Scientist: The target is an acyl carrier protein from Bacteroidota: MDNKKLKETIISVVEDFFEDELEIEFDKSVTDCKLFGGDGPLDSMSLVTLLVNLEEVIEDEFNISLVLANEKAMSRRTSPFSRLNYLIDFILEEIQNSNEK

The starting binder is a nanobody, numbered sequentially along its chain: QVQLVESGGALVQPGGSLRLSCAASGFTIKGRTVRWYRQAPGKEREWVAGMYKVTGRKSYEDSVKGRFTISRDDARNTVYLQMNSLKPEDTAVYYCNVRKGYSYWGQGTQVTVSS

Predicted complex (target, then binder):
Amino acid sequence: MDNKKLKETIISVVEDFFEDELEIEFDKSVTDCKLFGGDGPLDSMSLVTLLVNLEEVIEDEFNISLVLANEKAMSRRTSPFSRLNYLIDFILEEIQNSNEK
Amino acid sequence: QVQLVESGGALVQPGGSLRLSCAASGFTIKGRTVRWYRQAPGKEREWVAGMYKVTGRKSYEDSVKGRFTISRDDARNTVYLQMNSLKPEDTAVYYCNVRKGYSYWGQGTQVTVSS
Repeated sequence: MDNKKLKETIISVVEDFFEDELEIEFDKSVTDCKLFGGDGPLDSMSLVTLLVNLEEVIEDEFNISLVLANEKAMSRRTSPFSRLNYLIDFILEEIQNSNEK
Repeated sequence: QVQLVESGGALVQPGGSLRLSCAASGFTIKGRTVRWYRQAPGKEREWVAGMYKVTGRKSYEDSVKGRFTISRDDARNTVYLQMNSLKPEDTAVYYCNVRKGYSYWGQGTQVTVSS
């Protein structure tokens, strides 16, 4: 698994979403940007849409099936969806867990 | 009834170009993820290209990047795959795919690249 390529893909999907759907400029060199919650730019509907986009792209490019809005994510004290770097770390963790059969 | 019909497959020489079409009926493709797959003889069906809902982001399998372009015409309810610089290894039956709760496939169109 190429974690660098995966991270770059996640960032690219988020960049496309910000620029095309939200019409917000995105600095892809900054991964501590806010996503969902507080004063972040995503609401519940846009978050779900972004997560589905990520699942679809990751499935196609990496042949990995993921469900990102799952019970593990919902039970965490710090939402993995609140910042881009948390989201990236959560996706990497979910992929590692699916590989531990 | 949901139906996808691929067309445009042909026999072409290496280095040639083809444009595949996938006409949808029974639903609209606007706002939906669309994909192309291909299946070569004796191989599993493999993903080739995708165009993802909401943003319209395009993604390609590594071996076709820079040569293939996925596109759509929502007014004609049709998906396209422009295939340039074709190689013998691109020989396959090409399928379009749309997921609408269930995965829908066309019948496929044969592309043969041979000198």

Where do they meet?

Colleague: On a helical, acidic face of the target that includes Asp16, Asp20, Glu56, Asp60 and Glu61, with nonpolar Val13, Phe17 and Val57 among them. The binder uses all three CDR loops and some framework. Every structure and effect here is computed rather than measured.

Scientist: The binder's Tyr52, in CDR2, lies against the target's Glu56, Val57 and Asp60 and hydrogen-bonds to Asp60. What consequence does Tyr52Phe have?

Colleague: Predicted binding becomes much weaker, and no reliable pose emerges. Phenylalanine keeps the ring but lacks the hydroxyl, which suggests the hydrogen bond matters.

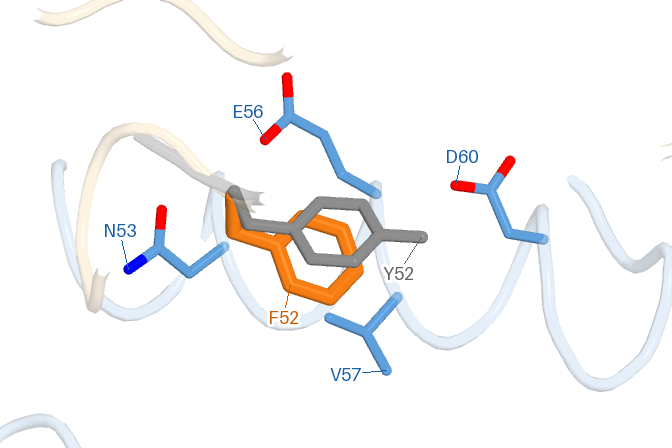
Tyr52Phe is overlaid on the earlier pose, with the old side chain gray, the new one orange, and target Asn53, Glu56, Val57 and Asp60 blue. These views use one predicted model apiece and draw its polar contacts as dashes; only those that persist from model to model count as bonds in the text.

Scientist: Arg35, in CDR1, forms a salt bridge with the target's Asp60. Does Arg35His leave affinity intact?

Colleague: No, predicted affinity drops sharply, and the binder's placement is uncertain. Histidine is shorter and mostly neutral, so it probably cannot maintain the bridge.

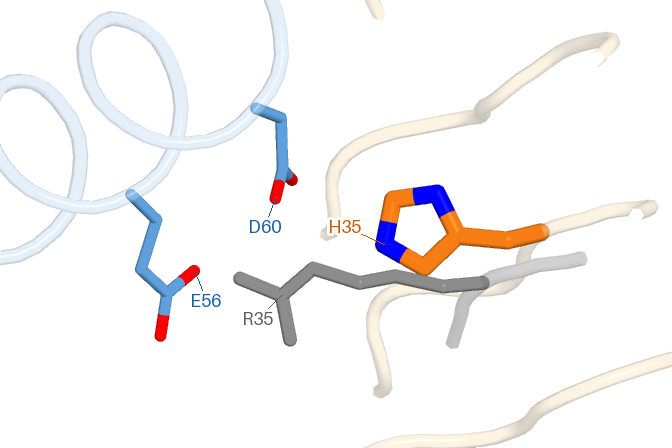
Arg35His is shown beside target Glu56 and Asp60.

Scientist: True or false: Tyr52Ile, replacing the ring that meets the target's Glu56, Val57 and Asp60, weakens binding.

Colleague: True, modelled binding is far weaker, with no dependable pose. Losing both ring and hydroxyl is the likely cause.

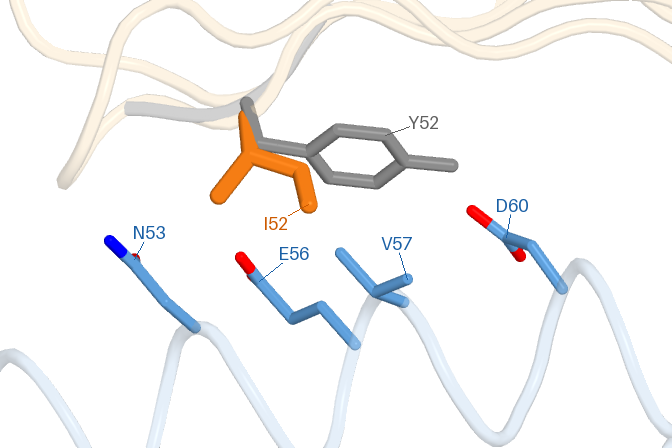
Tyr52Ile is overlaid on the earlier pose near target Glu56, Val57 and Asp60.

Scientist: Arg57, in CDR2, touches the target's Val13, hydrogen-bonds to its Ser12 and pairs with its Asp16. True or false: Arg57Asn changes binding very little.

Colleague: False; predicted binding deteriorates greatly. The new contacts are unresolved, but short, neutral asparagine presumably supplies neither the reach nor the charge.

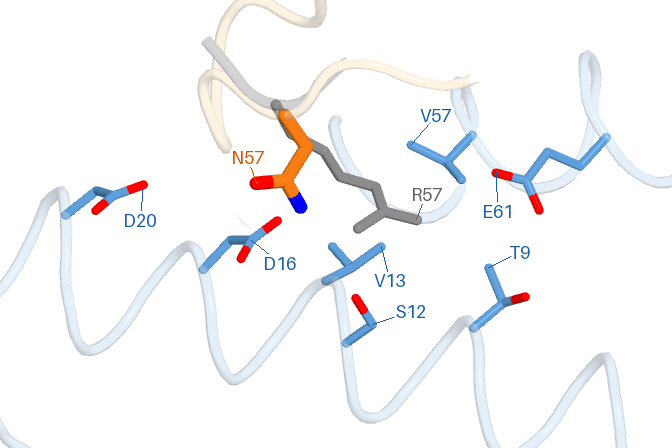
Arg57Asn is overlaid on the earlier pose near target Ser12, Val13 and Asp16.

Scientist: Lys53, in CDR2, has a backbone hydrogen bond with the target's Asn53. Does Lys53Arg hurt or help?

Colleague: It helps predicted binding, and this design becomes the current lead. Arg53 forms a salt bridge with the target's Glu56, and the binder's Thr55 gains contact with target Asp16. Since the charge is unchanged, arginine's longer, broader side chain probably reaches the carboxylate better.

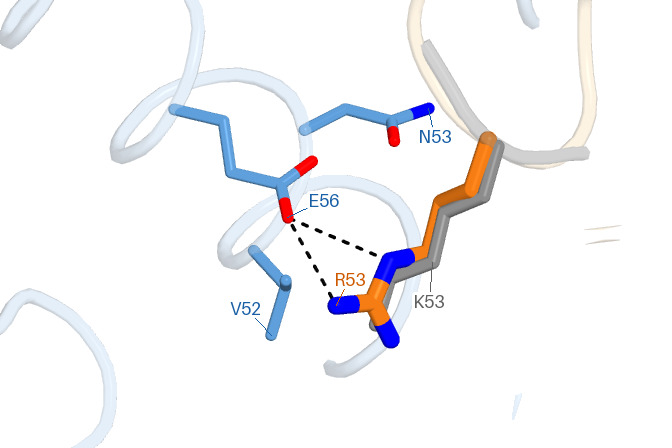
Lys53Arg is shown with target Val52, Asn53 and Glu56.

Scientist: With Arg53 carried forward, the binder's Tyr52 still hydrogen-bonds to the target's Asp60. What does Tyr52Phe do here?

Colleague: Computed binding becomes much weaker, again without a trustworthy pose. The added salt bridge apparently cannot compensate for the hydroxyl.

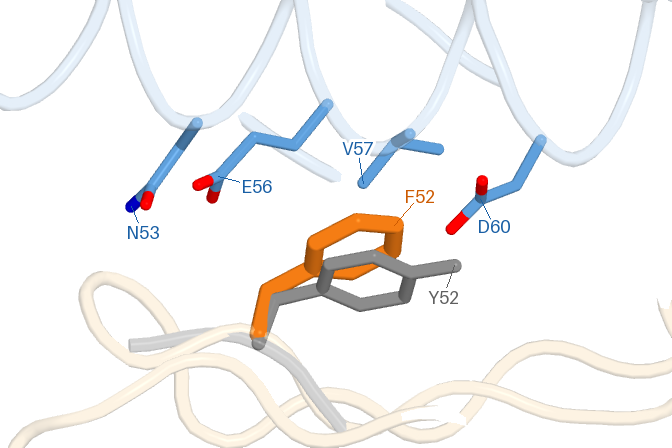
Tyr52Phe is superimposed on the earlier pose beside target Glu56, Val57 and Asp60.

Scientist: Thr55, in CDR2, rests against the target's Asp16, Phe17 and Asp20. Does Thr55His preserve affinity?

Colleague: No, predicted affinity drops. Histidine keeps only the contact with target Asp20, perhaps because its polar ring fits poorly beside target Phe17.

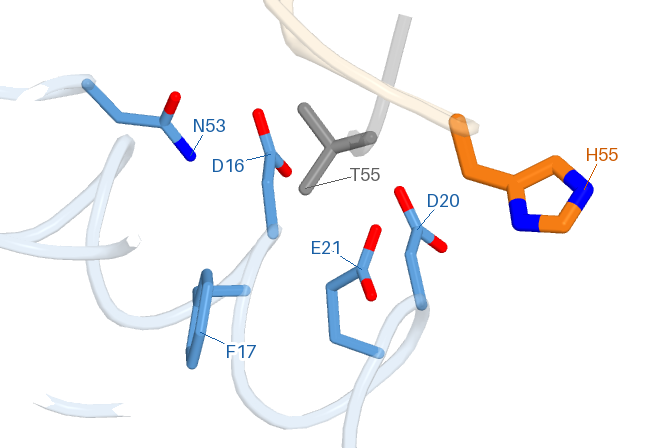
Thr55His is shown with target Asp16, Phe17 and Asp20.

Scientist: Arg99, in CDR3, forms a salt bridge with the target's Glu59. True or false: Arg99Phe makes a weaker binder.

Colleague: True, it is predicted to be weaker. Phenylalanine finds no lasting contact, although the binder's Arg53 now touches target Val52. The lost bridge may explain the decline.

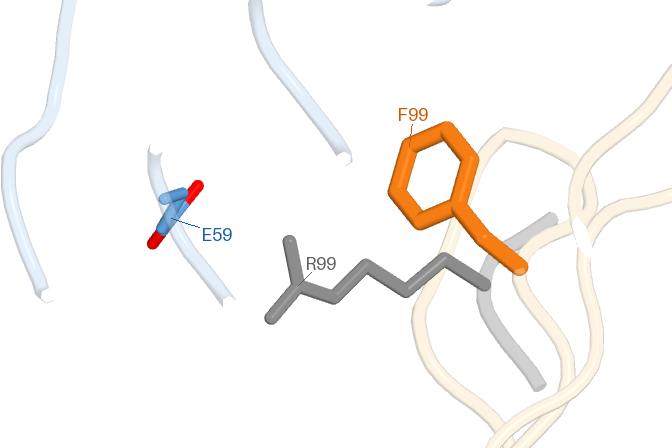
Arg99Phe is shown beside target Glu59.

Scientist: True or false: Arg35Thr, replacing the arginine paired with the target's Asp60, makes little difference to the current lead.

Colleague: False; modelled binding deteriorates severely, leaving no clear pose. Like histidine, threonine probably lacks the length and charge for that pairing.

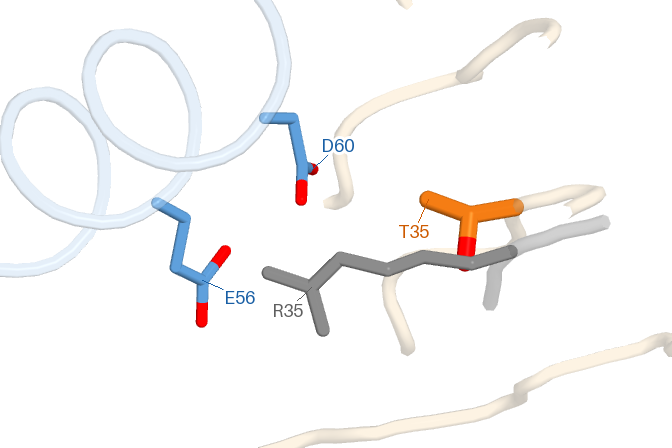
Arg35Thr is shown with target Glu56 and Asp60.

Scientist: The binder's Tyr52 meets target Glu56, Val57 and Asp60, while its Thr55 meets target Asp16, Phe17 and Asp20. Say whether Tyr52Leu + Thr55Phe hurts or helps.

Colleague: It hurts predicted binding badly, and the contacts cannot be read reliably. Losing the tyrosine could be enough, but this design does not separate the replacements.

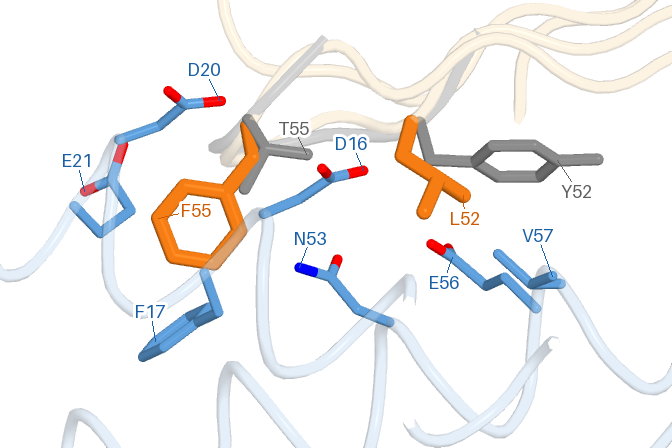
Tyr52Leu + Thr55Phe is overlaid on the earlier pose near target Phe17, Asp20, Glu56 and Val57.

Scientist: Thr33, in CDR1, hydrogen-bonds to the target's Glu56, and the binder's Arg57 now bridges target Asp16 and Glu61. What follows from Thr33Arg + Arg57Tyr?

Colleague: Binding is expected to become much weaker, with no settled pose. Arginine might crowd the threonine's space, and tyrosine cannot form salt bridges, but the blame cannot be divided here.

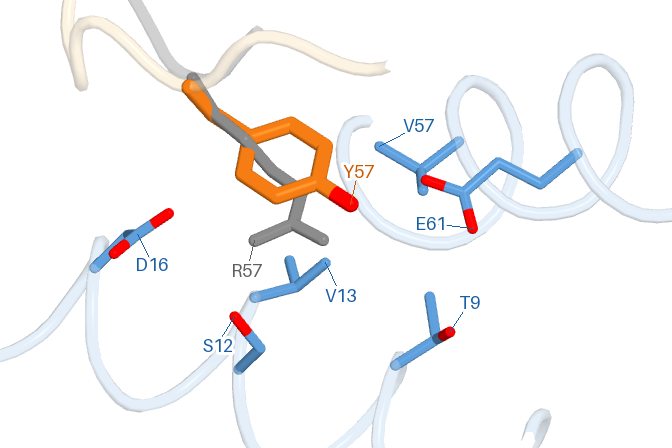
Arg57Tyr is overlaid on the earlier pose near target Ser12, Asp16 and Glu61.

Scientist: Does Tyr52Arg, at the binder's contact with target Glu56, Val57 and Asp60, leave affinity intact?

Colleague: No, computed affinity falls steeply, and no convincing arrangement appears. Even among acidic residues, positive charge seems a poor substitute for a rigid ring bearing a hydroxyl.

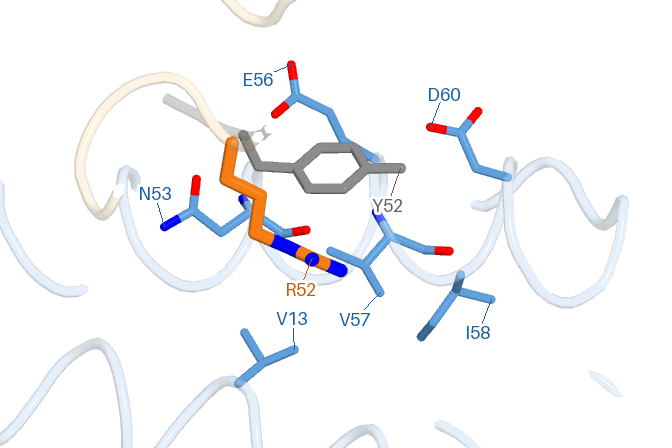
Tyr52Arg is superimposed on the earlier pose near target Glu56, Val57 and Asp60.

Scientist: The binder's Thr55 still touches target Asp16, Phe17 and Asp20. True or false: Thr55Ile weakens binding.

Colleague: False, predicted binding strengthens, and this becomes the current lead. Ile55 sits against the target's Asp16, Phe17 and Asn53. The binder's Gly56 gains a backbone hydrogen bond with target Asp20 and its Arg57 reaches target Val57, though its Asp62 loses a salt bridge with target Lys5. Isoleucine is branched like threonine but nonpolar, and may fill this space better than threonine or histidine.

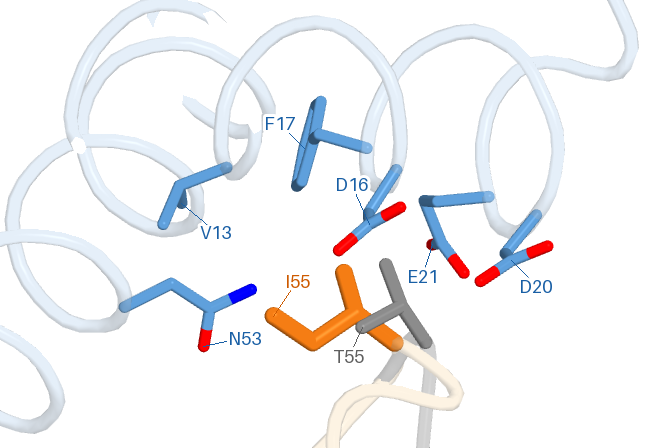
Thr55Ile is shown with target Asp16, Phe17, Asp20 and Asn53.

Scientist: The binder's Arg57 now touches the target's Val13 and Val57, hydrogen-bonds to Ser12 and bridges Asp16 and Glu61. True or false: Arg57Tyr alone changes little.

Colleague: False; predicted binding deteriorates. Tyrosine keeps the hydrogen bond and lies against target Ser12, Val13, Asp16 and Val57, but the salt bridges vanish, which is probably the main cost. Other contacts shift too: the binder's Gly56 loses its bond to target Asp20, while its Asp62 regains target Lys5.

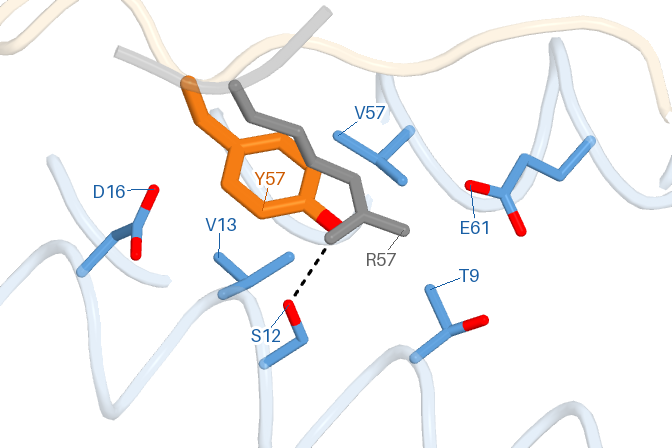
Arg57Tyr is shown among target Ser12, Val13, Asp16, Val57 and Glu61.

Scientist: In the current lead, Arg99 has no persistent target contact. Does Arg99Pro hurt or help?

Colleague: Neither; modelled binding is about the same, so arginine stays. Proline makes no stable contact either. Unlike with Arg99Phe, there is no steady bridge to lose, which may explain the tolerance.

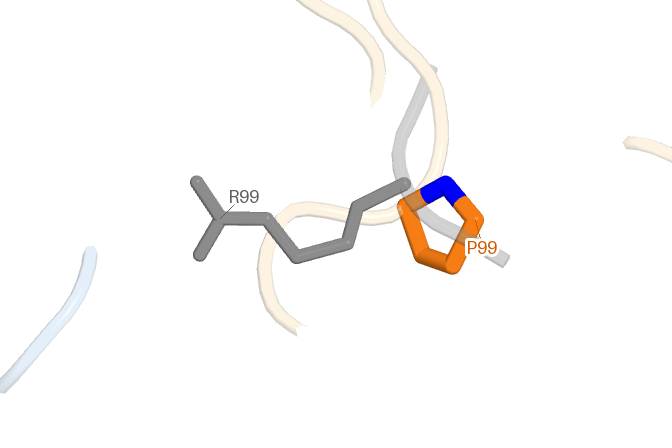
Arg99Pro is shown with no target residue close enough to draw.

Scientist: The binder's Tyr52 retains its contacts with target Glu56, Val57 and Asp60. What consequence does Tyr52Lys have?

Colleague: Predicted binding becomes far weaker, and the pose is uncertain. As with arginine, a flexible cation probably cannot reproduce tyrosine's geometry.

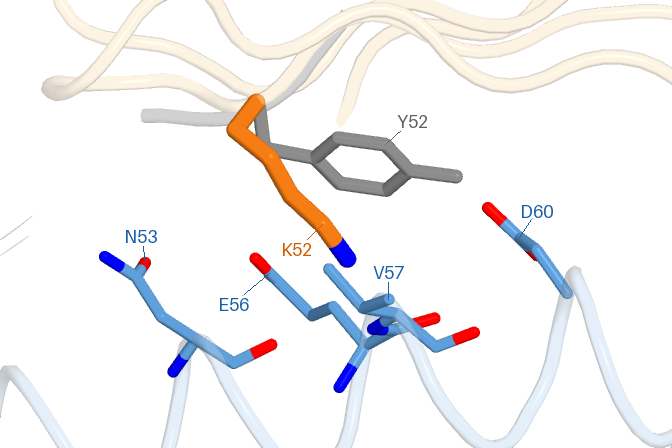
Tyr52Lys is overlaid on the earlier pose beside target Glu56, Val57 and Asp60.

Scientist: Val54, in CDR2, touches the target's Phe17, Glu21 and Thr49, while Lys100, in CDR3, has no regular partner on the target. Does Val54Phe + Lys100Asp leave affinity unchanged?

Colleague: No, predicted affinity actually increases, and both replacements enter the current lead. Phe54 rests against the target's Thr49 and Asn53, while the binder's Asp100 makes no lasting contact. The larger ring may cover that surface better, but neither replacement is isolated, so neither earns sole credit.

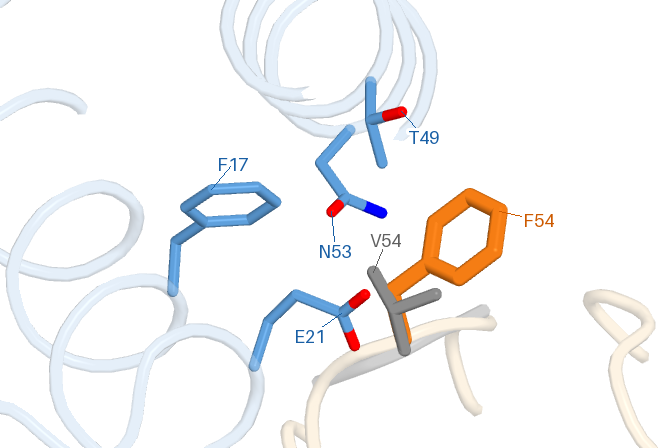
Val54Phe is shown with target Phe17, Glu21, Thr49 and Asn53.

Scientist: In this lead, Tyr52 still hydrogen-bonds to the target's Asp60. True or false: Tyr52Ile makes it a weaker binder.

Colleague: True, it is predicted to be much weaker. Here the contacts are readable: isoleucine touches target Asn53, Glu56 and Val57 but misses Asp60. The binder also loses hydrogen bonds from its Trp47 to target Asp60 and its Gly56 to target Asp20, along with its Thr33's packing against target Glu56. This suggests tyrosine helps seat the wider interface.

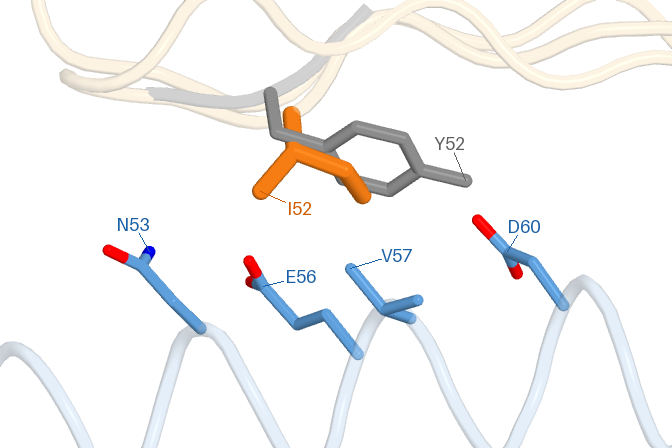
Tyr52Ile is shown with target Asn53, Glu56, Val57 and Asp60.

Scientist: Val34, in CDR1, makes no consistent target contact. True or false: Val34Met changes binding very little.

Colleague: True, computed binding barely shifts, probably because methionine does not engage the target either. The current lead keeps valine.

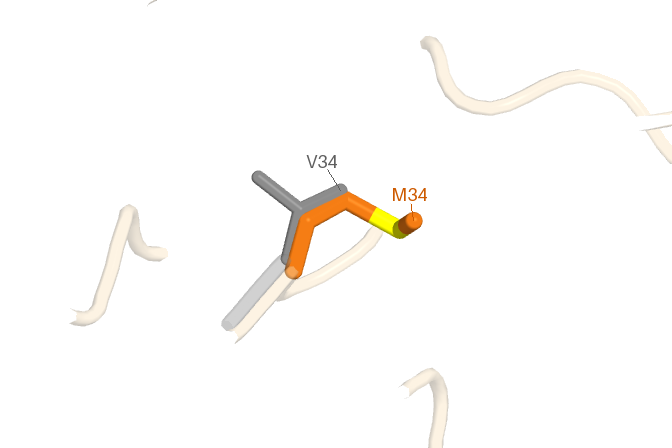
Val34Met is shown with no target residue near enough to draw.

Scientist: Which design is best overall?

Colleague: The one carrying Lys53Arg + Val54Phe + Thr55Ile + Lys100Asp. It has a confidently modelled interface and is predicted to bind far better than the start: QVQLVESGGALVQPGGSLRLSCAASGFTIKGRTVRWYRQAPGKEREWVAGMYRFIGRKSYEDSVKGRFTISRDDARNTVYLQMNSLKPEDTAVYYCNVRDGYSYWGQGTQVTVSS

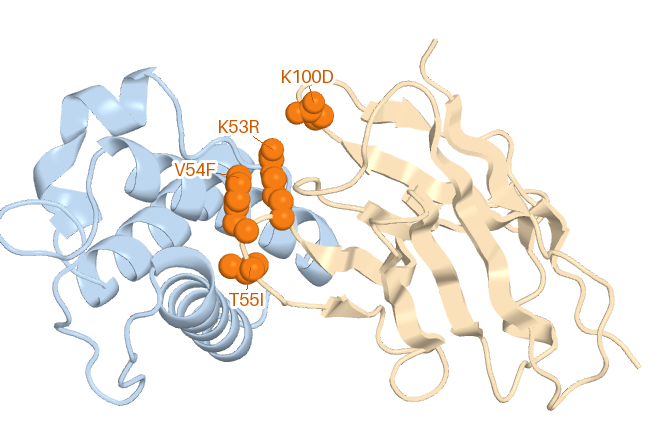
The whole complex shows the target in pale blue, the binder in pale orange and the side chains that differ from the start as orange spheres.

Scientist: What does this target want from a binder?

Colleague: The predictions favor well-placed partners for its acidic side chains. The binder's Tyr52 and Arg35 converge on target Asp60, and every replacement tried at either does much worse. Arginine is also preferred at binder position 57, bridging target Asp16 and Glu61, and at 53, pairing with target Glu56. The binder's Thr33, Trp47 and Ser59 add hydrogen bonds, though none is tested alone, while its Arg99 bridges target Glu59 in the best design but not in every lead.

Beside that polar network, the predictions favor branched, nonpolar isoleucine at binder position 55, and phenylalanine at 54 when accompanied by Asp100. They argue against histidine at 55, against giving up the long, charged side chains at 35 and 57, and against trading Tyr52 for a positive charge simply because the target is acidic.